# Designing a minibinder against a DUF559 protein

The surface this binder covers is crowded with positive charge. It belongs to a DUF559 domain-containing protein from Persicimonas caeni, and its helices and loops present arginines and lysines beside a short, more hydrophobic strand.

Target sequence: MRHQYTHRKALAERAKTLRKNQTKPERRLWSKLRKKQLDGRKFRRQYILEPFIVDFYCTSCRIAVEVDGPGHHNEEQARRDERRDELLAEKHGVRVLRFDVVEIYSEIDAVLEQIREACEEAEEAEEVEEE

The starting design, an 88-residue minibinder: NLGEIEGMPPEEALQDARDEIAYLEEDREEIRSGKPPNPDSLKDDYLDEAEYALEAAREYLRKTPMSPEERRELERLIRQFERLIREQ

The two are predicted to dock like this:
């Protein structure tokens, strides 16, 4: 109990720090997701999905969006990303979409369309499940 | 931050501020409902967004020529942001 409480506080403080130190590509994507701009869907920043923090998250769709920095493309990082994505799917039912800096700056409309499509797919699957 | 509304015509910047206030009010009510997990982290995110919007509005007021009517409206919206931060 006390140990788990301490871990949650540390995650909350880390999330706050990440929001305050938001990178330029993250700000660009946030400018398009904030205020429910993606067809009324609410995204949150630096959202806690224990034990992880994801860059952006749509709670209704269970879609996480990650912005990969310039040094993110090595083999070791790719394996950690795969493991992280597996755990997010297994523990939280979350699908992860990843975009790099070039996509954010040069192809933002395509990025938003991919996010929209993933959200629509998740919403359609959920509707079938509830019937 | 300053880049998002810098250079907007005053009418657009005012509307952006109104939309942000409406969003923040809705977010506050959602957090207060107790439905979302991790309410402390969500309150921090809410405050960060509100403080960001407040600082952007203040900087816009300092840098951008506008009519006396537009200035009074922006000052009113700034006070609303201040209340949202204070009363969360």
């Amino acid at each position: 109990m006390r140990h788990q409480y301490t871990h949650r506080k540390a995650l909350a403080e880390r999330a706050k720090t990440l929001r305050k130190n938001q990178t330029k590509p993250e700000r660009r994507l946030w400018s398009k997701l904030r205020k429910k701009q993606l067809d009324g869907r609410k995204f949150r920043r630096q959202y806690i999905l224990e034990p992880f923090i994801v860059d952006f998250y749509c709670t209704s769709c269970r879609i996480a969006v990650e912005v990969d920095g310039p040094g993110h493309h090595n083999e070791e990082q790719a394996r950690r990303d795969e493991r992280r994505d597996e755990l997010l799917a297994e523990k939280h039912g979350v699908r992860v979409l990843r975009f790099d800096v070039v996509e954010i700056y040069s192809e933002i409309d395509a990025v938003l369309e991919q996010i929209r499509e993933a959200c629509e797919e998740a919403e359609e699957a959920e509707e079938v499940e509830e019937e | 931050n300053l880049g998002e509304i810098e250079g907007m015509p005053p009418e657009e910047a005012l509307q952006d501020a109104r939309d942000e206030i409406a969003y923040l009010e809705e977010d506050r009510e959602e957090i207060r409902s107790g439905k979302p997990p991790n309410p402390d982290s969500l309150k921090d995110d809410y405050l960060d967004e509100a403080e960001y919007a407040l600082e952007a509005a203040r900087e816009y007021l300092r840098k951008t020529p506008m009519s006396p009517e537009e200035r009074r409206e922006l000052e009113r919206l700034i006070r609303q942001f201040e209340r949202l931060i204070r009363e969360q």

The binder's first helix faces target K35, K36, K42 and R44, while its second reaches target R19, R45 and Y47. A script picks the replacements, and each candidate is built on the current lead and compared with it. Every structure and effect here comes from a computer prediction of the interface, not from measurement.

## E to W at position 4, Y to I at position 23, E to R at position 51

Problem: Binder E4 grazes target S31 and R34, binder Y23 rests against target K35, and binder E51 forms a salt bridge with target K20. Are these replacements bad news for binding?

Solution: Yes, the prediction is very bad news, with no dependable docking. Arginine at 51 may repel the lysine that glutamate attracted. The starting design remains the current lead.

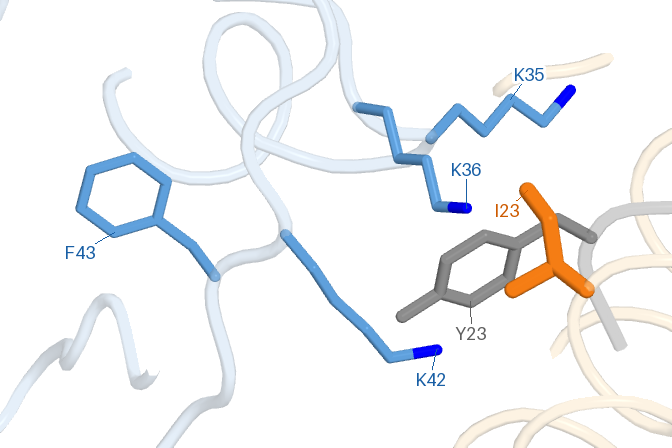
Y to I at position 23 near target K35 and K42, with the old side chain gray, the new one orange and target residues blue. Dashes in these pictures mark polar contacts in a single prediction; a bond that most other predictions lack is treated as absent in the text.

## Y to D at position 23, S to Q at position 33, L to V at position 84

Problem: Of these binder residues, only Y23 steadily touches the target, at K35. Does this candidate favour or disfavour binding?

Solution: It strongly disfavours predicted binding and is dropped. Its placement is uncertain, so contacts cannot explain the loss.

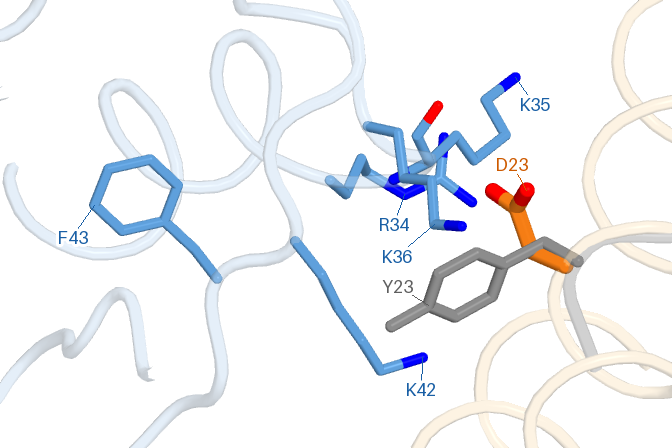
Y to D at position 23, overlaid on the earlier pose near target K35 and K42.

## E to Q at position 4, E to R at position 30, L to I at position 42

Problem: Binder E4 skims the target, binder E30 pairs with target K42 and R44, and binder L42 leans on target R44 and Y47. What is the expected outcome?

Solution: Probably much diminished binding, without a settled pose. Reversing the charge at 30 could turn attraction into repulsion. The lead stays.

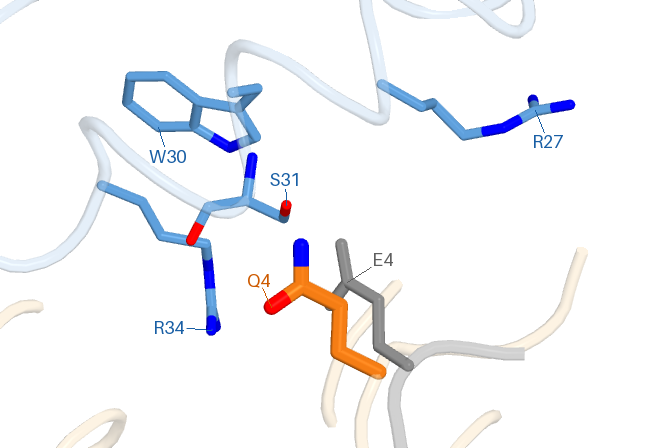
E to Q at position 4, overlaid on the earlier pose near target S31 and R34.

## D to L at position 19, I to L at position 31, L to Y at position 42

Problem: Binder D19 and I31 brush target K35 and R44 respectively, and binder L42 lies against target R44 and Y47. Could these replacements cost some grip?

Solution: Yes, the predicted grip loosens, and the lead is unchanged. Neither new leucine holds a contact. Binder Y42 hydrogen-bonds to target R44 but leaves Y47. Salt bridges form from binder E4 and E20, yet binder E30 loses target K42 and R44, which may outweigh them.

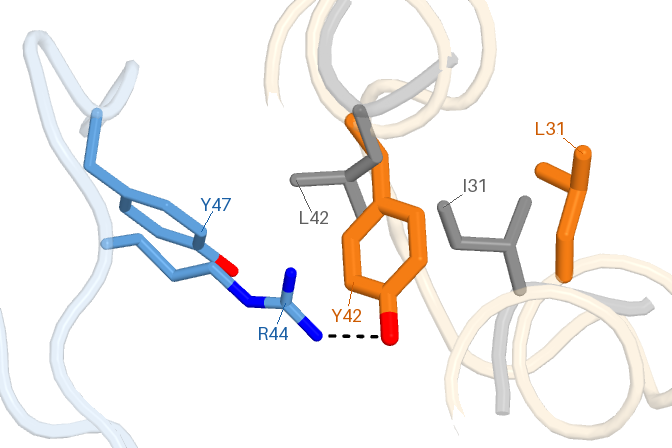
L to Y at position 42 and I to L at position 31, with target R44 and Y47.

## D to L at position 16, E to Q at position 26, D to H at position 44

Problem: Binder D16 and E26 pair with target K35 and K36 respectively, while binder D44 lightly meets target A12, K16 and R19. Would these replacements disrupt binding?

Solution: Yes, predicted binding is badly disrupted, leaving no reliable arrangement. Stripping acids from a binder that faces so much positive charge is a plausible cause. The lead stands.

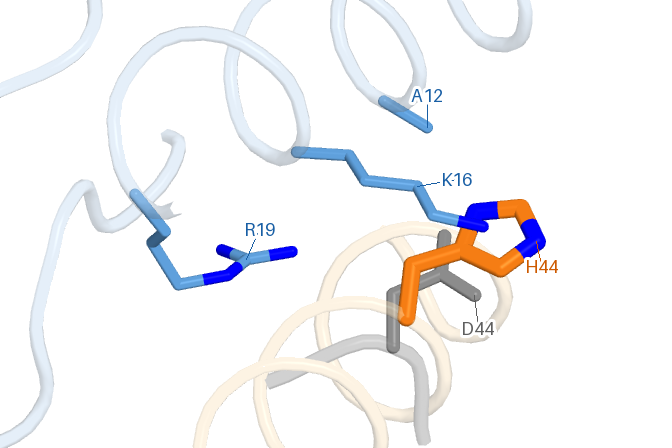
D to H at position 44, overlaid on the earlier pose near target A12, K16 and R19.

## Y to I at position 23, N to D at position 38, E to L at position 51

Problem: Binder Y23, N38 and E51 contact target K35, I48 and K20 respectively. Is this combination bad news?

Solution: Yes, predicted binding falls, the docking is doubtful and the lead holds. Leucine cannot keep the salt bridge at 51, and aspartate at 38 may suit a hydrophobic neighbour poorly.

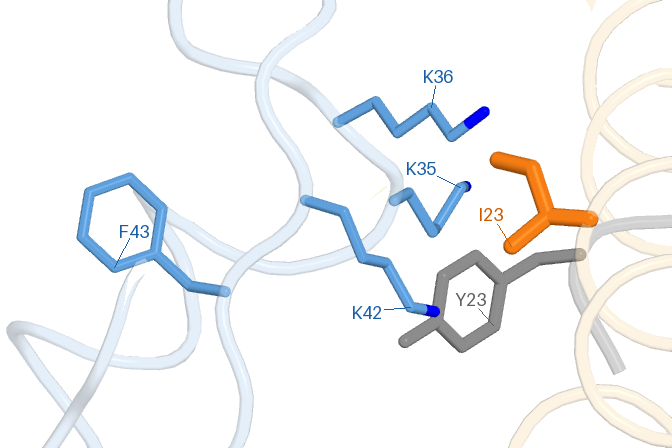
Y to I at position 23, with target K35, K36 and K42.

## D to E at position 27, I to Y at position 31, L to Y at position 42

Problem: Binder D27 pairs with target K42 and R44. Binder I31 grazes that arginine, and binder L42 rests on it and on target Y47. Do larger side chains favour or disfavour binding?

Solution: These strongly disfavour it in the prediction, which finds no convincing fit. All three grow near target R44, so crowding is possible. None is kept.

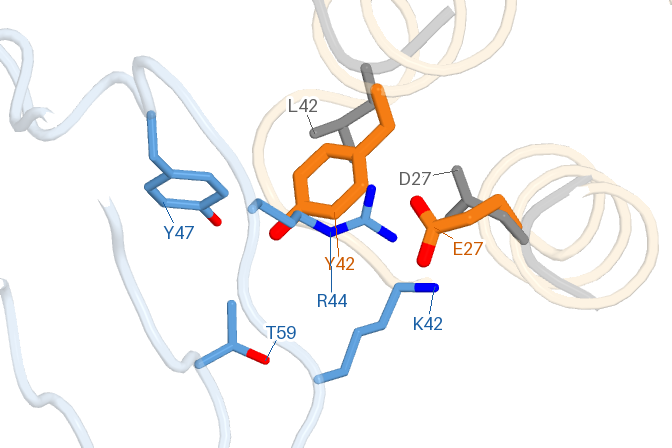
D to E at position 27 and L to Y at position 42, overlaid on the earlier pose near target K42, R44 and Y47.

## E to V at position 26, D to G at position 48, E to R at position 49

Problem: Binder E26 pairs with target K36, and binder D48 with target R19 and K20. Binder E49 bonds with target W30, R34 and R45. What outcome is expected?

Solution: Probably far weaker binding, with no secure placement. Arginine at 49 would face other arginines, and glycine may destabilise the second helix. The lead stays.

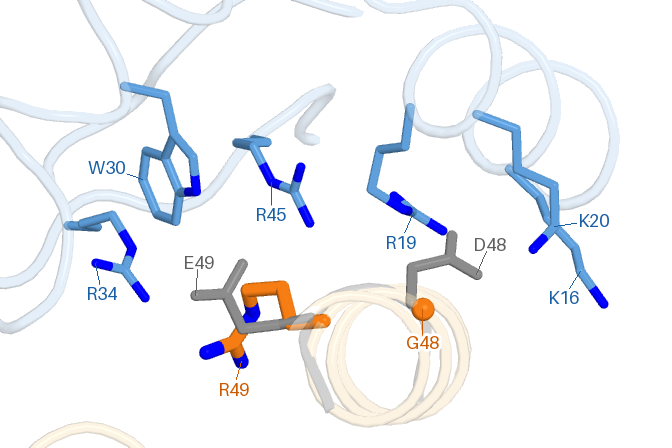
E to R at position 49 and D to G at position 48, overlaid on the earlier pose near target R19, R34 and R45.

## D to N at position 27, D to E at position 44, D to E at position 45

Problem: Binder D27 forms salt bridges with target K42 and R44, and binder D45 with target R19 and R45. Binder D44 is peripheral. Could this candidate lose grip?

Solution: Yes, the predicted grip loosens greatly and the pose is unresolved. The charge lost at 27 or the added length at 44 and 45 could be responsible. The lead is retained.

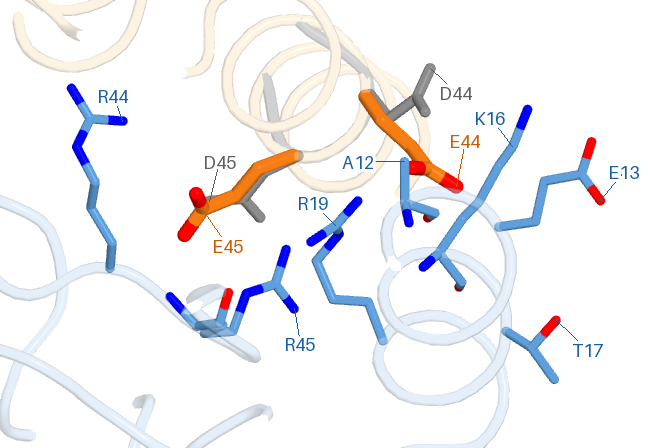
D to E at positions 44 and 45, overlaid on the earlier pose near target R19 and R45.

## D to E at position 16, Y to E at position 23, D to W at position 48

Problem: Binder D16 and Y23 both contact target K35, and binder D48 pairs with target R19 and K20. Would these replacements disrupt binding?

Solution: No, they greatly enhance predicted binding, and this candidate becomes the current lead. The binder shifts. Its E16 pairs with target R34 and K35, its E23 reaches target K42, and its W48 lies against target K16, R19 and R45. Binder N1 and E4 gain contacts, while binder E20 loses its partners and binder D27 loses target K42.

Tryptophan's broad ring suits long, positively charged side chains, and glutamate at 23 may span a gap that the aspartate tried earlier could not. No single replacement can take the credit.

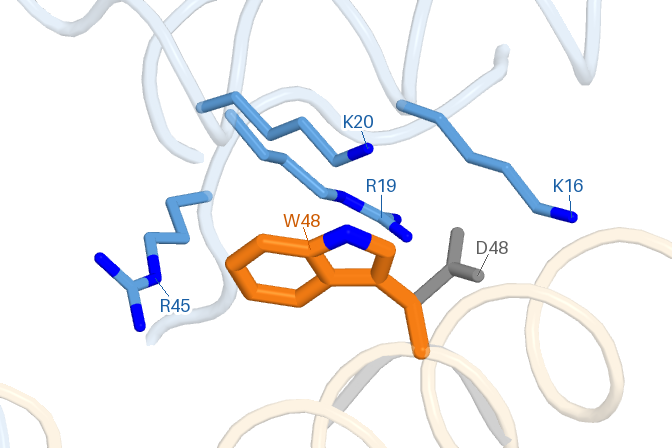
D to W at position 48, with the old binder overlaid on the new pose near target K16, R19 and R45.

## E to I at position 16, D to E at position 19, W to F at position 48

Problem: Binder E16 pairs with target R34 and K35, and binder D19 now pairs with that lysine too. Binder W48 covers target K16, R19 and R45. Is this trio bad news?

Solution: Yes, predicted binding drops sharply, so the lead stays. Binder E19 keeps its salt bridge, but binder I16 merely brushes target K35, and binder F48 no longer reaches target R45. The missing charge and smaller ring probably both matter.

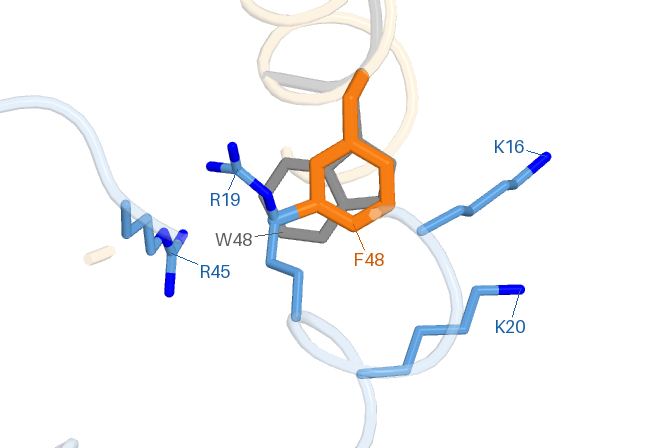
W to F at position 48, with target K16, R19 and R45.

## N to R at position 1, S to D at position 41, L to D at position 42

Problem: Binder N1 touches target W30, R34 and R45. Binder S41 nestles against target Y47 and I48, bonding to the latter's backbone, and binder L42 has a backbone hydrogen bond with target Y47. Is binding favoured or disfavoured?

Solution: It is heavily disfavoured in the model, with no trustworthy pose. Acids may be costly against the hydrophobic strand, as may arginine among arginines. The lead holds.

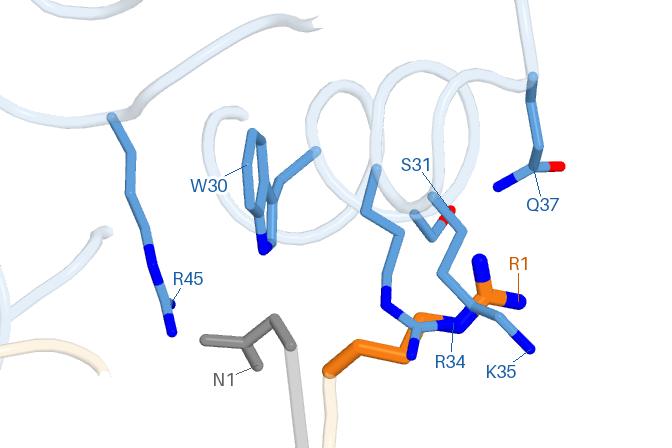
N to R at position 1, overlaid on the earlier pose near target W30, R34 and R45.

## N to D at position 1, E to F at position 30, D to M at position 45

Problem: Binder N1 sits by target W30, R34 and R45, and binder E30 now only skims target R44. Binder D45 pairs with target R19 and R44 beside Y47. What outcome is expected?

Solution: Probably much poorer binding, with uncertain docking. Methionine cannot maintain the salt bridges at 45, a likely contributor. The candidate is dropped.

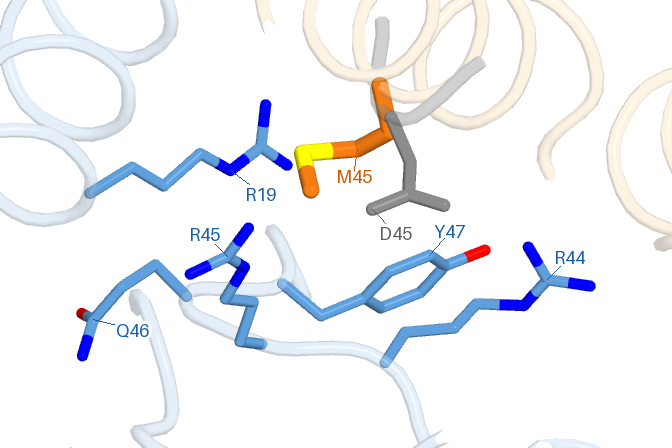
D to M at position 45, overlaid on the earlier pose near target R19, R44 and Y47.

## E to Q at position 23, D to S at position 27, L to I at position 42

Problem: Binder E23 and D27 pair with target K42 and R44 respectively, and binder L42 bonds through its backbone with target Y47. Could these replacements cost grip?

Solution: Yes, the modelled grip loosens and the lead stays. Binder Q23 and S27 keep those partners through hydrogen bonds, probably weaker substitutes for salt bridges. Binder I42 rests on target Y47 and binder E30 gains target R44, but binder S41 stops pressing against target I48.

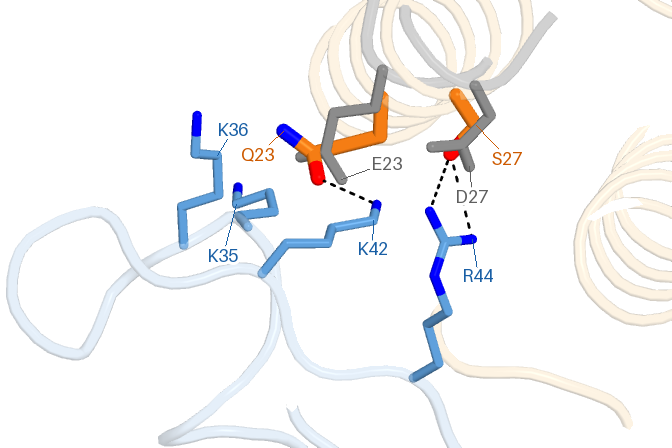
E to Q at position 23 and D to S at position 27, with target K35, K42 and R44.

## E to L at position 30, D to E at position 40, W to D at position 48

Problem: Binder E30 grazes target R44, binder D40 has a backbone hydrogen bond with target R8, and binder W48 spans target K16, R19 and R45. Would this candidate disrupt binding?

Solution: Yes, severely in the prediction, and it is dropped. Binder L30 stays marginal, while binder E40 and D48 gain salt bridges with target R8 and R19 respectively. Position 48 loses target R45, however, as it does with phenylalanine. Extra ion pairs apparently cannot replace tryptophan's broad contact, though that change is not isolated.

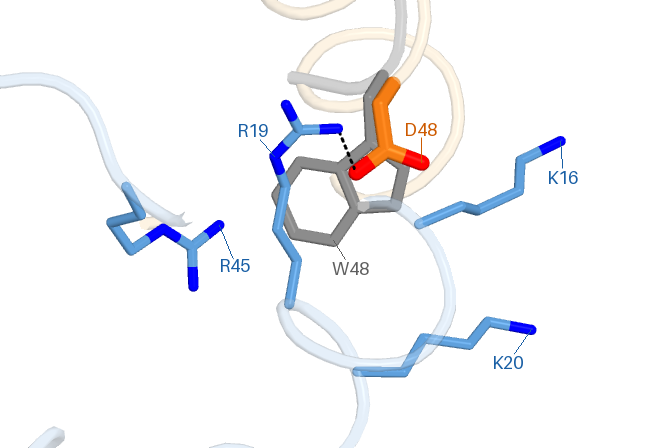
W to D at position 48, with target K16, R19 and R45.

## D to E at position 19, E to V at position 26, D to E at position 45

Problem: Binder D19 pairs with target K35, binder E26 with target K36, and binder D45 with target R19 and R44. Are these replacements bad news?

Solution: Yes, very bad news for predicted binding, and no clear pose emerges. Valine removes a salt bridge, and glutamate may be too long at 45. The lead is unchanged.

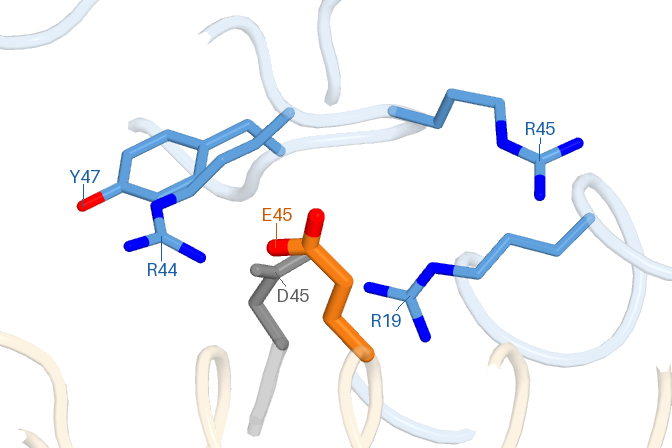
D to E at position 45, with target R19, R44 and Y47.

## E to Q at position 4, E to K at position 23, D to Y at position 45

Problem: Binder E4 forms a salt bridge with target R27, binder E23 with target K42, and binder D45 with target R19 and R44. Does this candidate favour or disfavour binding?

Solution: It strongly disfavours computed binding and has no dependable placement. Each replacement removes a paired acid, and lysine at 23 probably repels its former partner. The lead stands.

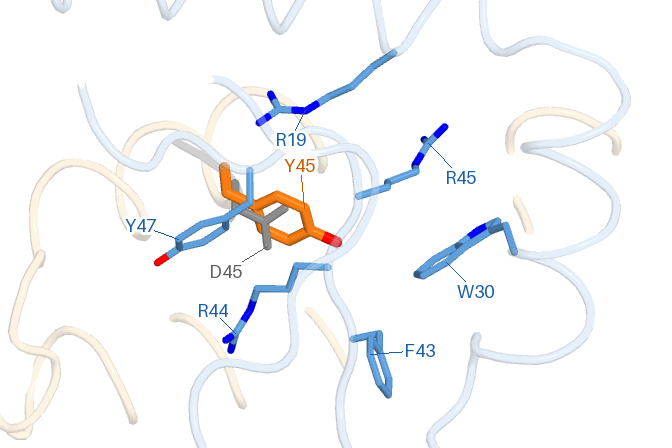
D to Y at position 45, overlaid on the earlier pose near target R19, R44 and Y47.

## E to D at position 16, E to S at position 20, D to F at position 40

Problem: Binder E16 pairs with target R34 and K35, binder E20 has no lasting partner, and binder D40 bonds through its backbone with target R8. What outcome is expected?

Solution: Probably improved binding, making this the current lead. Binder D16 keeps its salt bridges, and both it and binder S20 hydrogen-bond to target K35. Binder F40 settles against target R8 and I48. Binder E4 leaves target R27 for W30 and R34, where binder N1 lets go.

The gain may come from phenylalanine covering hydrophobic surface, from a closer fit around the lysine, or both.

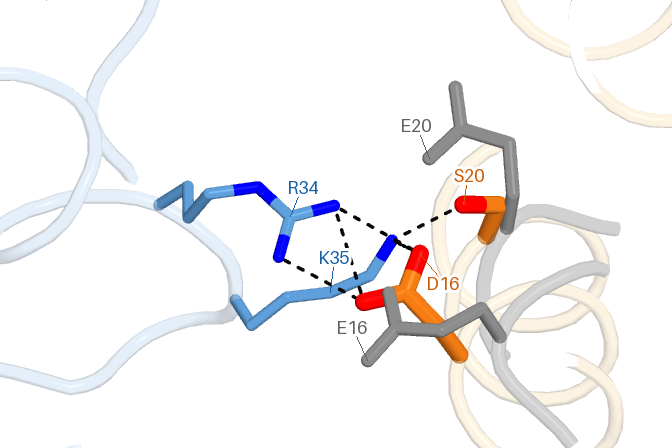
E to D at position 16 and E to S at position 20, with target R34 and K35.

## E to T at position 23, E to Q at position 26, E to D at position 49

Problem: Binder E23, E26 and E49 pair with target K42, K36 and R45 respectively. Could these replacements cost grip?

Solution: Yes, the predicted grip loosens greatly, with no reliable docking. Positions 23 and 26 lose their charge, and aspartate at 49 may fall short of its partner. The lead stays.

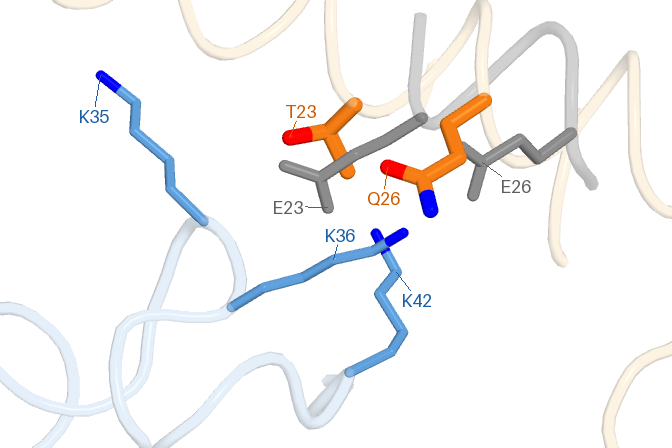
E to T at position 23 and E to Q at position 26, with target K35, K36 and K42.

## What this target wants

The best design is the last lead, with a confidently modelled interface and far better predicted binding than the start. It carries E to S at position 20, Y to E at position 23, D to F at position 40 and D to W at position 48. Position 16 is back to aspartate.

Final sequence: NLGEIEGMPPEEALQDARDSIAELEEDREEIRSGKPPNPFSLKDDYLWEAEYALEAAREYLRKTPMSPEERRELERLIRQFERLIREQ

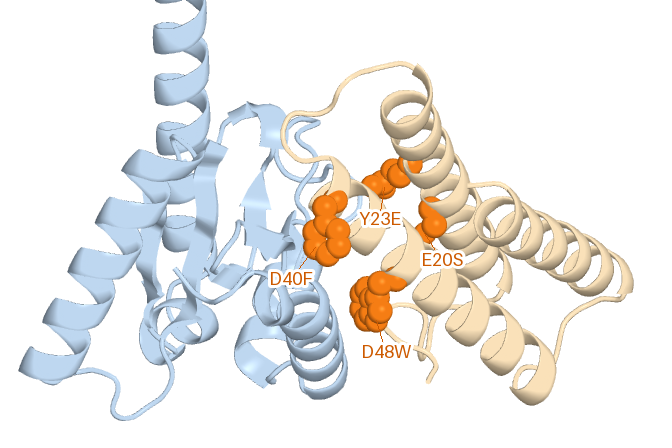
The whole final complex, with the target pale blue, the binder pale orange and side chains that differ from the start as orange spheres.

Because replacements come in groups, each positional preference is an inference. On the binder's first helix, the predictions favour acids: D or E at 16 for target R34 and K35, E23 for target K42, E26 for target K36 and D27 for target R44. Binder D19 and the small, polar S20 help surround target K35. Nearby, binder E4 reaches target W30, R34 and R45.

On the second helix, they favour a mixture. Binder D44, D45 and E49 pair with target R19, R44 and R45 respectively. Binder F40, S41 and L42 fit along target Y47 and I48. Binder W48 lies across target R19 and R45, with binder Y52 also against the latter.

The predictions discourage adding positive charge, neutralising the acids at 16, 23, 26 and 27, shrinking the tryptophan at 48, or replacing the aspartate at 45, even with glutamate. Extra acid is no guarantee either: the favoured design combines well-placed negative charges with aromatic rings that cover the target's long side chains.